# Mutating a minibinder against a DUF1508 protein

The target is a DUF1508 domain-containing protein from Cytophagales.

Target sequence: MATFQIFQSSGQYWYRLRADNGEIVQSGEGYTTKTSCRHGIRSVQANCQPHRFESYFASGQYGFNHVAANGEIIGRSEKYTTAQSRDHGLHVVLQAAPSAQVEDLS

Starting binder: SEKMAKKAMRELRELARELPPSPELAKMFMKEVQEMMKKAKKEADSPEARKFLKQLNEVVALFNKNLAIYLAQ

Predicted complex (target, then binder):
């Protein structure tokens, strides 16, 4: 089962979404409060539709941005060397994020 | 830092505008804002602290307005 993990780094709160195999498939940027971070996770869960993911290829690397209805970026993929690996990670987010549990490691 | 205060204010405005669907998030929001206000009042009276306090009050007003709309539905 995939899990959102909240952690502190550099005085900010971050999330990462971990797949069952331990791979990080999506990460948020740092938030100044835990409330904002939890809200960001809820936004990710509410925006798991294919049109909310913007795939890209830049500088020899494949990735995607996950956007909310208002156009704000609420998550980013790792950088991948193939489109297949990127699309797999995107599929994992689509399928697992809506029901993923939240683990507060902060 | 001024950059972190700006970022925090942007995040708080977004929360206030989007009104969390959860009573727990609403409580966390208010608690965090109240602690920020308390810290800002304890610091030396400065133009920066007064501006920050004014902005926090505006965010609370926005939050309360959106909460009232939500509760009326």

Every structure and binding change described here is a computational prediction rather than a measurement.

## Histidine in place of Leu25

Here's my read on histidine at binder position 25: probably a loss in predicted affinity. Leu25, on the binder's second helix, rests against the target's Arg42. The candidate has no reliable bound structure, but a polar ring may suit arginine's hydrocarbon stem less well than leucine does.

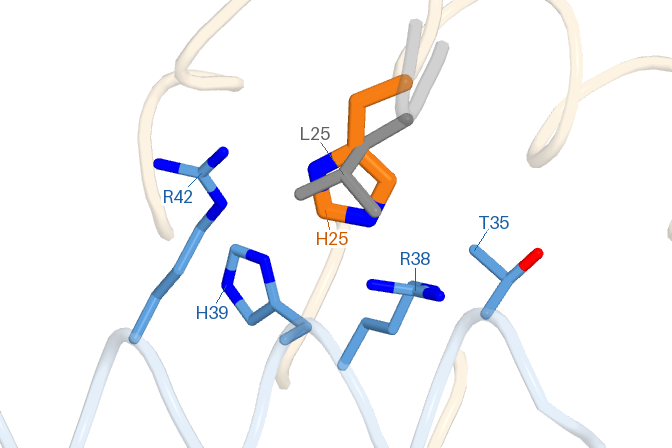
Leu25 (gray) and its histidine replacement (orange), with target residues Thr35, Arg38, His39 and Arg42 (blue). Only one of the repeated predictions is pictured each time, with dashes for its possible hydrogen bonds; the discussion ignores those that don't recur across predictions.

## Leucine in place of Ala8, histidine in place of Glu32

This pair versus the working design, still the starting sequence: weaker predicted binding. The binder's Ala8 sits against target Thr32, and its Glu32 hydrogen-bonds to target Thr35. Crowding or a lost bond could be responsible, but the new contacts are uncertain.

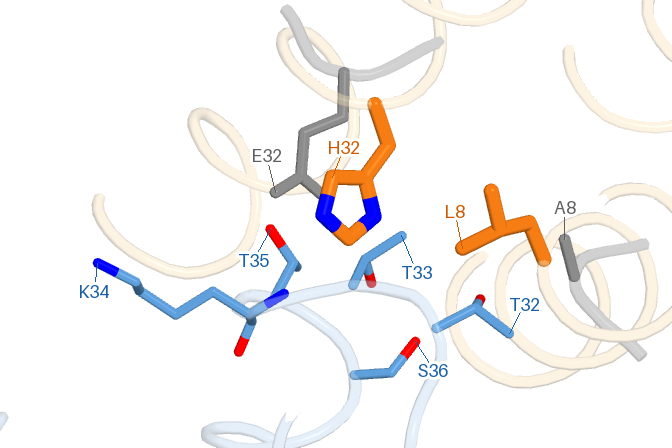
Leu8 and His32 overlaid on the earlier pose, near target residues Thr32 through Ser36.

## Leucine in place of Glu11

According to the prediction, leucine here makes the binder worse at holding the target. Glu11, on the first helix, lies against target Tyr31 and hydrogen-bonds to the target's Ser36 and Thr32, including the Thr32 backbone. Leucine's side chain cannot form hydrogen bonds, which likely explains the loss.

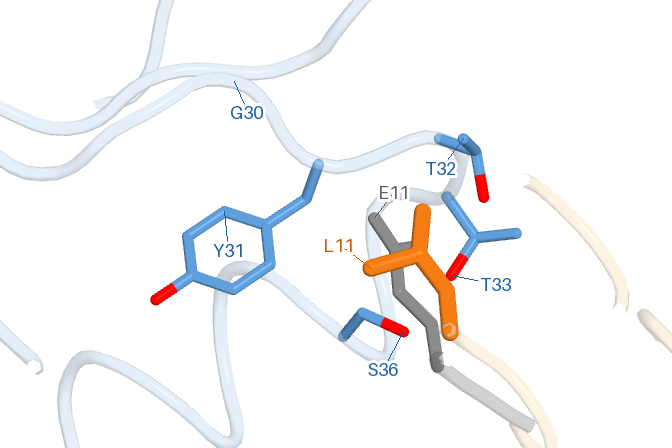
Leu11 overlaid on the earlier pose, near target Tyr31, Thr32 and Ser36.

## Histidine in place of Leu15

The binder bearing His15 underperforms the working design in the prediction. Leu15 nestles against Thr35, Ser36 and His39 on the target's helix. Although these neighbors are polar, their surface may favor a branched, nonpolar partner over a flat, polar ring.

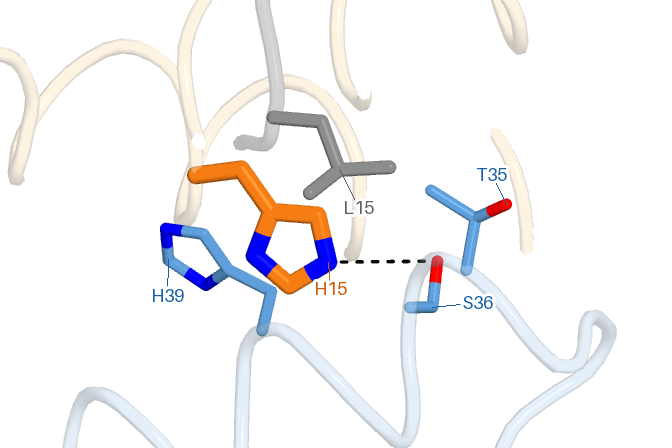
Histidine in place of Leu15, with target Thr35, Ser36 and His39.

## Isoleucine in place of Phe29

My read on isoleucine here: probably a drop in computed affinity. The binder's Phe29 only grazes target Thr35, and the candidate cannot be placed with confidence, so the contacts don't explain this result.

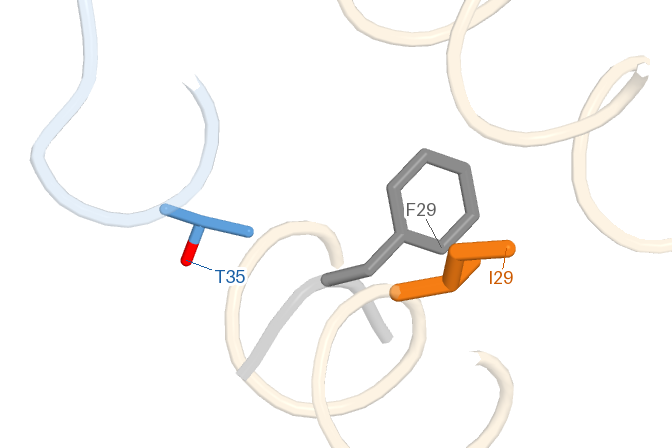
Isoleucine in place of Phe29, with target Thr35.

## Isoleucine in place of Phe29, glutamine in place of Glu32

Set against the working design, this pair is predicted to bind more weakly. Glutamine removes the charge from the binder side chain that hydrogen-bonds to target Thr35. Since Ile29 already hurts alone, glutamine's own effect is unclear.

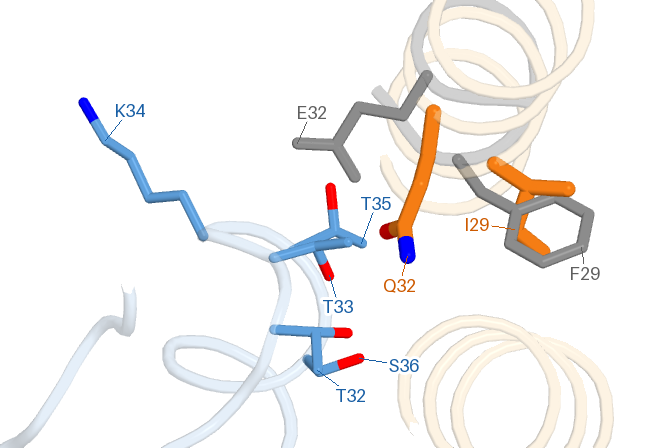
Ile29 and Gln32 overlaid on the earlier pose, near target residues Thr32 through Ser36.

## Isoleucine in place of Glu11, glutamine in place of Glu14

The prediction says these mutations loosen the binder's hold. Glutamine removes a negative charge close to the target's Glu72, which ought to help. Isoleucine, however, cannot keep Glu11's hydrogen bonds to target Thr32 and Ser36, and that cost plausibly dominates.

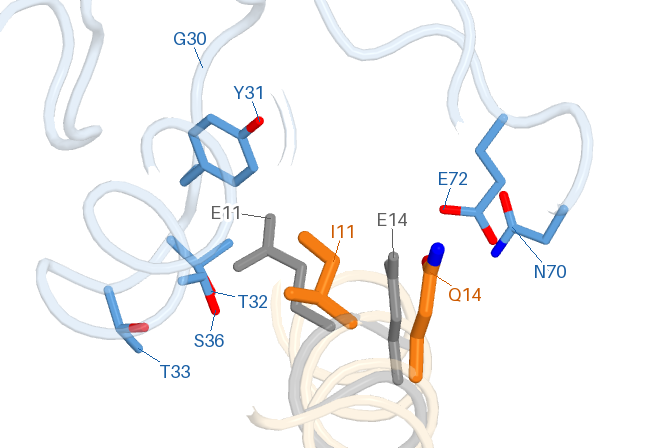
Ile11 and Gln14 overlaid on the earlier pose, near target Thr32, Ser36 and Glu72.

## Asparagine in place of Glu32

The candidate carrying Asn32 falls behind the working design in modelled binding. Asparagine is neutral and shorter than glutamate, so it may fail to keep the hydrogen bond to target Thr35. There is no dependable structure to check this against.

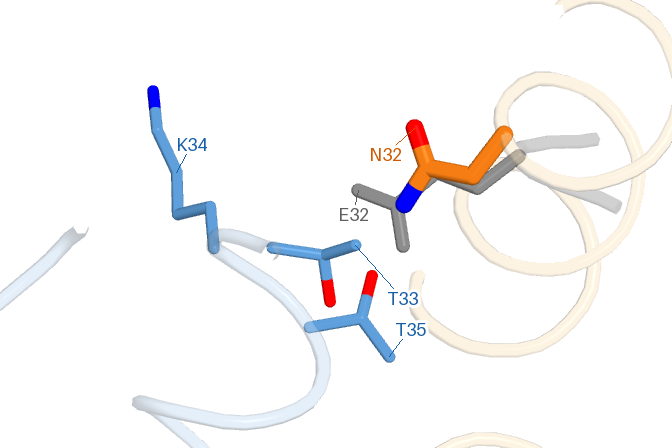
Asparagine in place of Glu32, with target Thr33, Lys34 and Thr35.

## Leucine in place of Ala8, methionine in place of Glu11

Here's my read on this pair: probably lower predicted affinity. Both original binder residues touch target Thr32. One mutation adds bulk there and the other removes a hydrogen-bonding carboxylate, so either could disturb the fit.

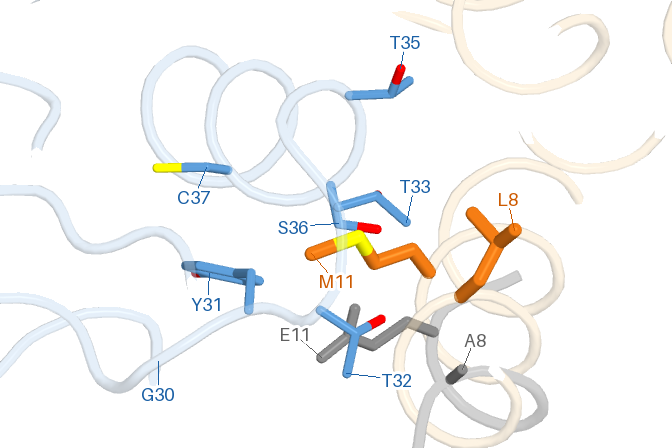
Leu8 and Met11 overlaid on the earlier pose, near target Tyr31, Thr32 and Ser36.

## Methionine in place of Glu11

Methionine alone versus the working design: weaker, by the prediction. The loss therefore doesn't require Leu8. Every nonpolar replacement for Glu11 so far has come with a setback, suggesting that the target's Thr32 and Ser36 need a hydrogen-bond acceptor.

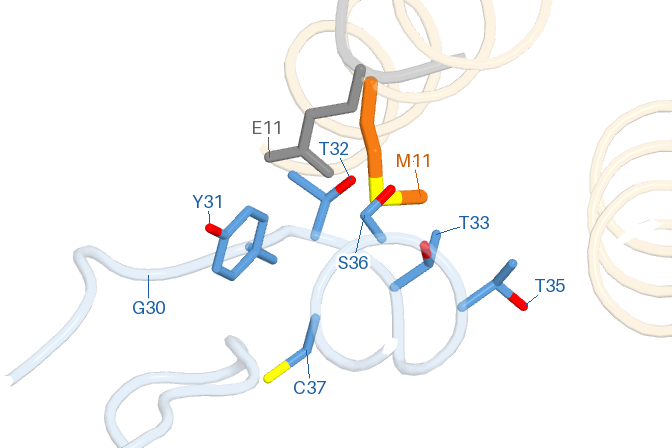
Met11 overlaid on the earlier pose, near target Tyr31, Thr32 and Ser36.

## Phenylalanine in place of Leu25

According to the prediction, phenylalanine makes the binder no better or worse at holding the target. The ring keeps leucine's contact with target Arg42 and also reaches the target's Thr35 and His39. Touching more surface brings no evident benefit, and Leu25 stays.

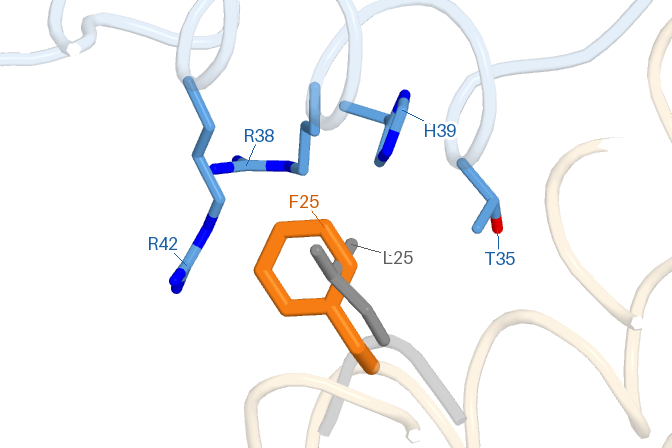
Phenylalanine in place of Leu25, with target Thr35, Arg38, His39 and Arg42.

## Lysine in place of Glu14

The binder bearing Lys14 far outperforms the working design in predicted binding. Glu14 puts a negative charge beside the target's Glu72, whereas lysine forms a salt bridge with it. Turning repulsion into attraction is the likely cause. The binder's Leu19 and Leu25 also settle against target His39, and this candidate becomes the working design.

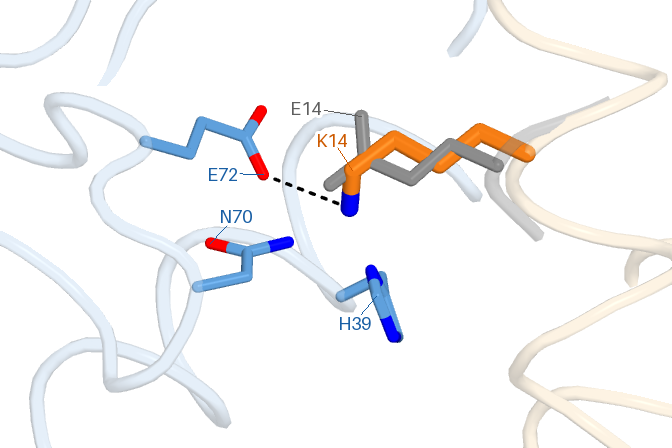
Lysine in place of Glu14, with target His39, Asn70 and Glu72.

## Asparagine in place of Lys14

My read on asparagine here: probably a large loss in predicted affinity. A short, neutral amide cannot form lysine's salt bridge with target Glu72, which may be why no convincing bound arrangement emerges.

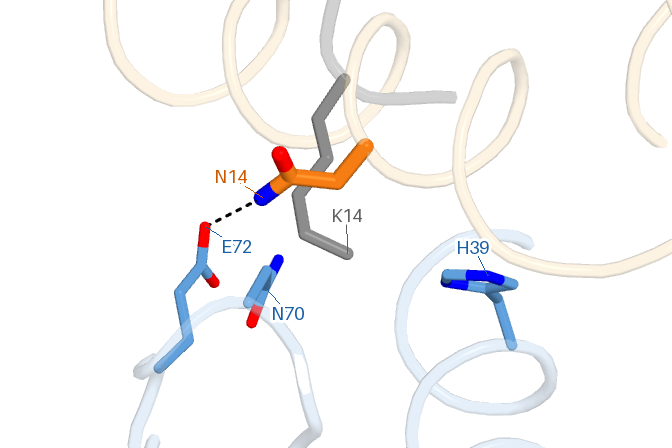
Asparagine in place of Lys14, with target His39, Asn70 and Glu72.

## Histidine in place of Glu18

His18 versus the working design: much weaker computed binding. The binder's Glu18, which initially hydrogen-bonds to target Asn70, bonds to target His39 in the working design. Histidine finds no lasting partner, and the binder's Leu19 and Leu25 also lose touch with His39. A new contact between binder Pro21 and target Arg42 apparently cannot compensate.

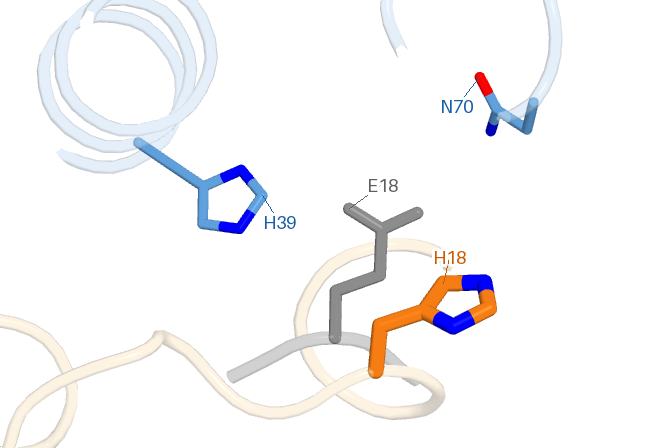
Histidine in place of Glu18, with target His39 and Asn70.

## Asparagine in place of Lys14, glutamate in place of Lys31

The prediction makes this candidate far worse at holding the target. Asn14 hydrogen-bonds to target Glu72, but the salt bridge is gone, as is the bond from binder Glu32 to the target's Lys34 backbone. Binder position 31 has no consistent target contact before or after. Asn14 alone causes a large loss, so it is the likelier culprit.

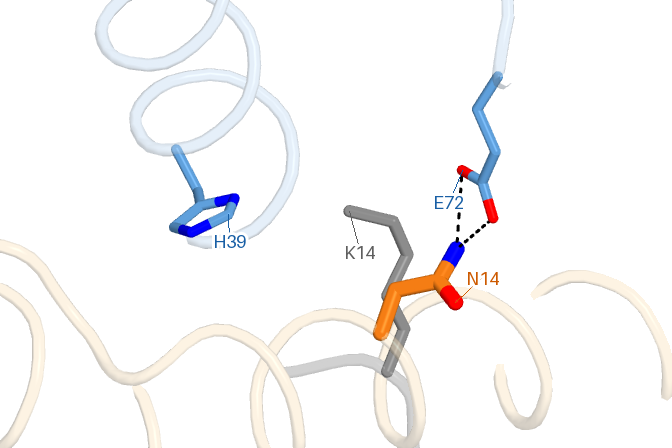
Asparagine in place of Lys14, with target His39 and Glu72.

## Threonine in place of Ala8, glutamine in place of Lys14

The binder bearing both mutations outperforms the working design in the prediction and takes its place. Where alanine simply touches target Thr32, threonine hydrogen-bonds to it. Gln14 trades the salt bridge for a hydrogen bond to target Glu72. The target's Thr33 joins in too: binder Glu11 bonds to its side chain and backbone, and binder Glu32 leans against it.

Glutamine may reach Glu72 more comfortably than the shorter asparagine, or Thr8 may outweigh a cost at position 14. Neither mutation can be credited separately.

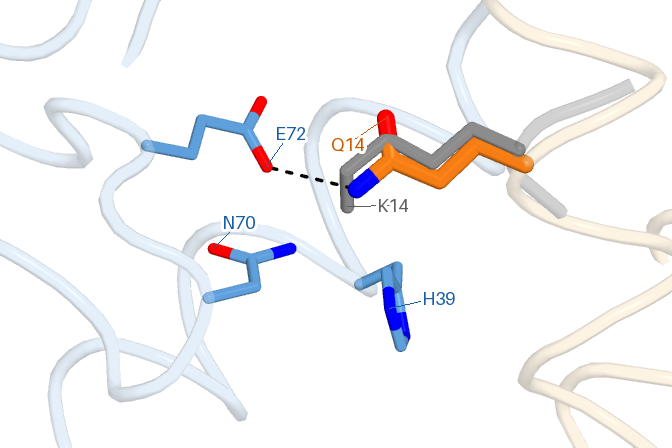
Glutamine in place of Lys14, with target His39, Asn70 and Glu72.

## Leucine in place of Thr8, glutamate in place of Met28

Here's my read on these two: probably a steep fall in modelled affinity. Leu8 touches target Thr32 without hydrogen-bonding to it. Glu28 gains a salt bridge to target Arg38 but gives up methionine's packing across the target's Lys34, Thr35 and Arg38. Hydrogen bonds from binder Glu11 to target Thr33 and from binder Ser22 to target Arg42 also vanish. The salt bridge seems a poor trade, though the blame cannot be divided.

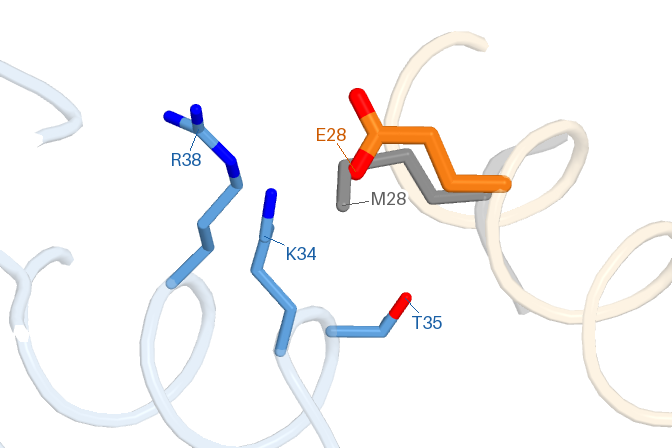
Glutamate in place of Met28, with target Lys34, Thr35 and Arg38.

## Aspartate in place of both Glu11 and Glu18

The two aspartates versus the working design: far weaker predicted binding. Each keeps the charge but is one carbon shorter. Asp18 retains its contacts with target His39, while Asp11 holds on to target Thr32 but loses the target's Tyr31, Thr33 and Ser36. Elsewhere, the binder's Lys7 and Gln14 lose their hydrogen bonds to target Gln12 and Glu72, respectively, and its Glu32 stops leaning on Thr33. Lost reach at position 11 looks the likelier cause, but it is not tested alone.

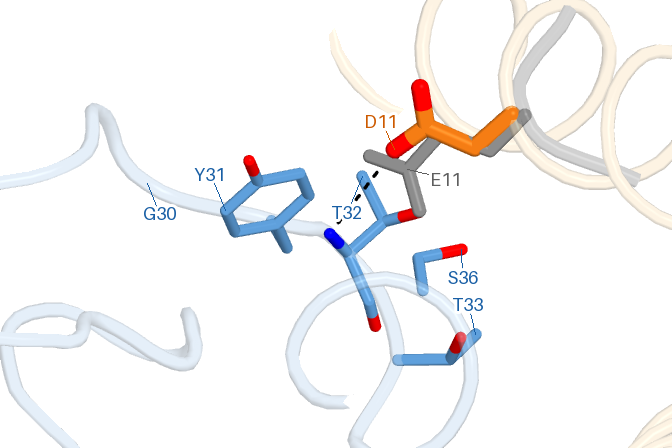
Aspartate in place of Glu11, with target Tyr31, Thr32, Thr33 and Ser36.

## The final design

The best design overall has threonine in place of Ala8 and glutamine in place of the original Glu14. It is predicted to bind far better than the start, and its interface is modelled with confidence.

Final binder: SEKMAKKTMRELRQLARELPPSPELAKMFMKEVQEMMKKAKKEADSPEARKFLKQLNEVVALFNKNLAIYLAQ

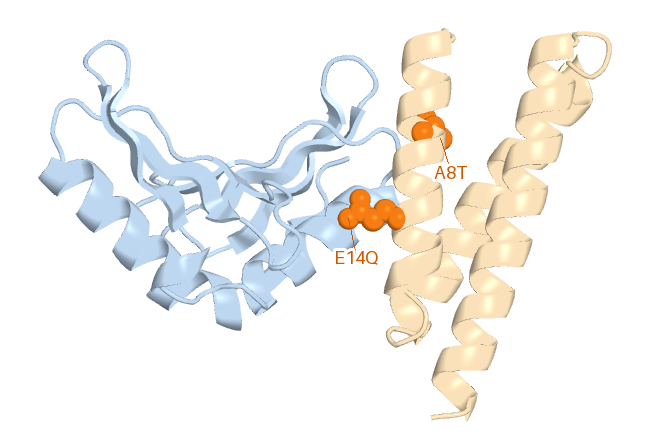
The final complex, with the target in pale blue, the binder in pale orange and the side chains that differ from the start as orange spheres.

## What this target wants from a binder

The predictions favor hydrogen bonds to the target's loop from Gly30 to Thr33. Binder Glu11 is central, and both its carboxylate and its length appear to matter. Beside it, the binder's small, polar Thr8 bonds to target Thr32, while its Met4 and Lys7 engage both that loop and target Gln12.

Opposite the target's Glu72, binder position 14 does best with a long hydrogen-bond donor: lysine, or glutamine when paired with Thr8.

Along the target's helix from Lys34 to Arg42, the favored binder packs with nonpolar Leu15, Leu19, Leu25 and Met28, and phenylalanine is tolerated at position 25. Polar contacts surround this patch: binder Glu18 meets target His39, binder Glu32 meets target Lys34 and Thr35, and binder Ser22 and Glu24 meet target Arg42.

In the binder, the predictions argue against nonpolar residues at position 11, glutamate or asparagine at 14, histidine at 15, 18 or 25, isoleucine at 29 and asparagine at 32. Leucine at 8, aspartate at 11 and glutamate at 28 also look unfavorable, though each appears only alongside another mutation.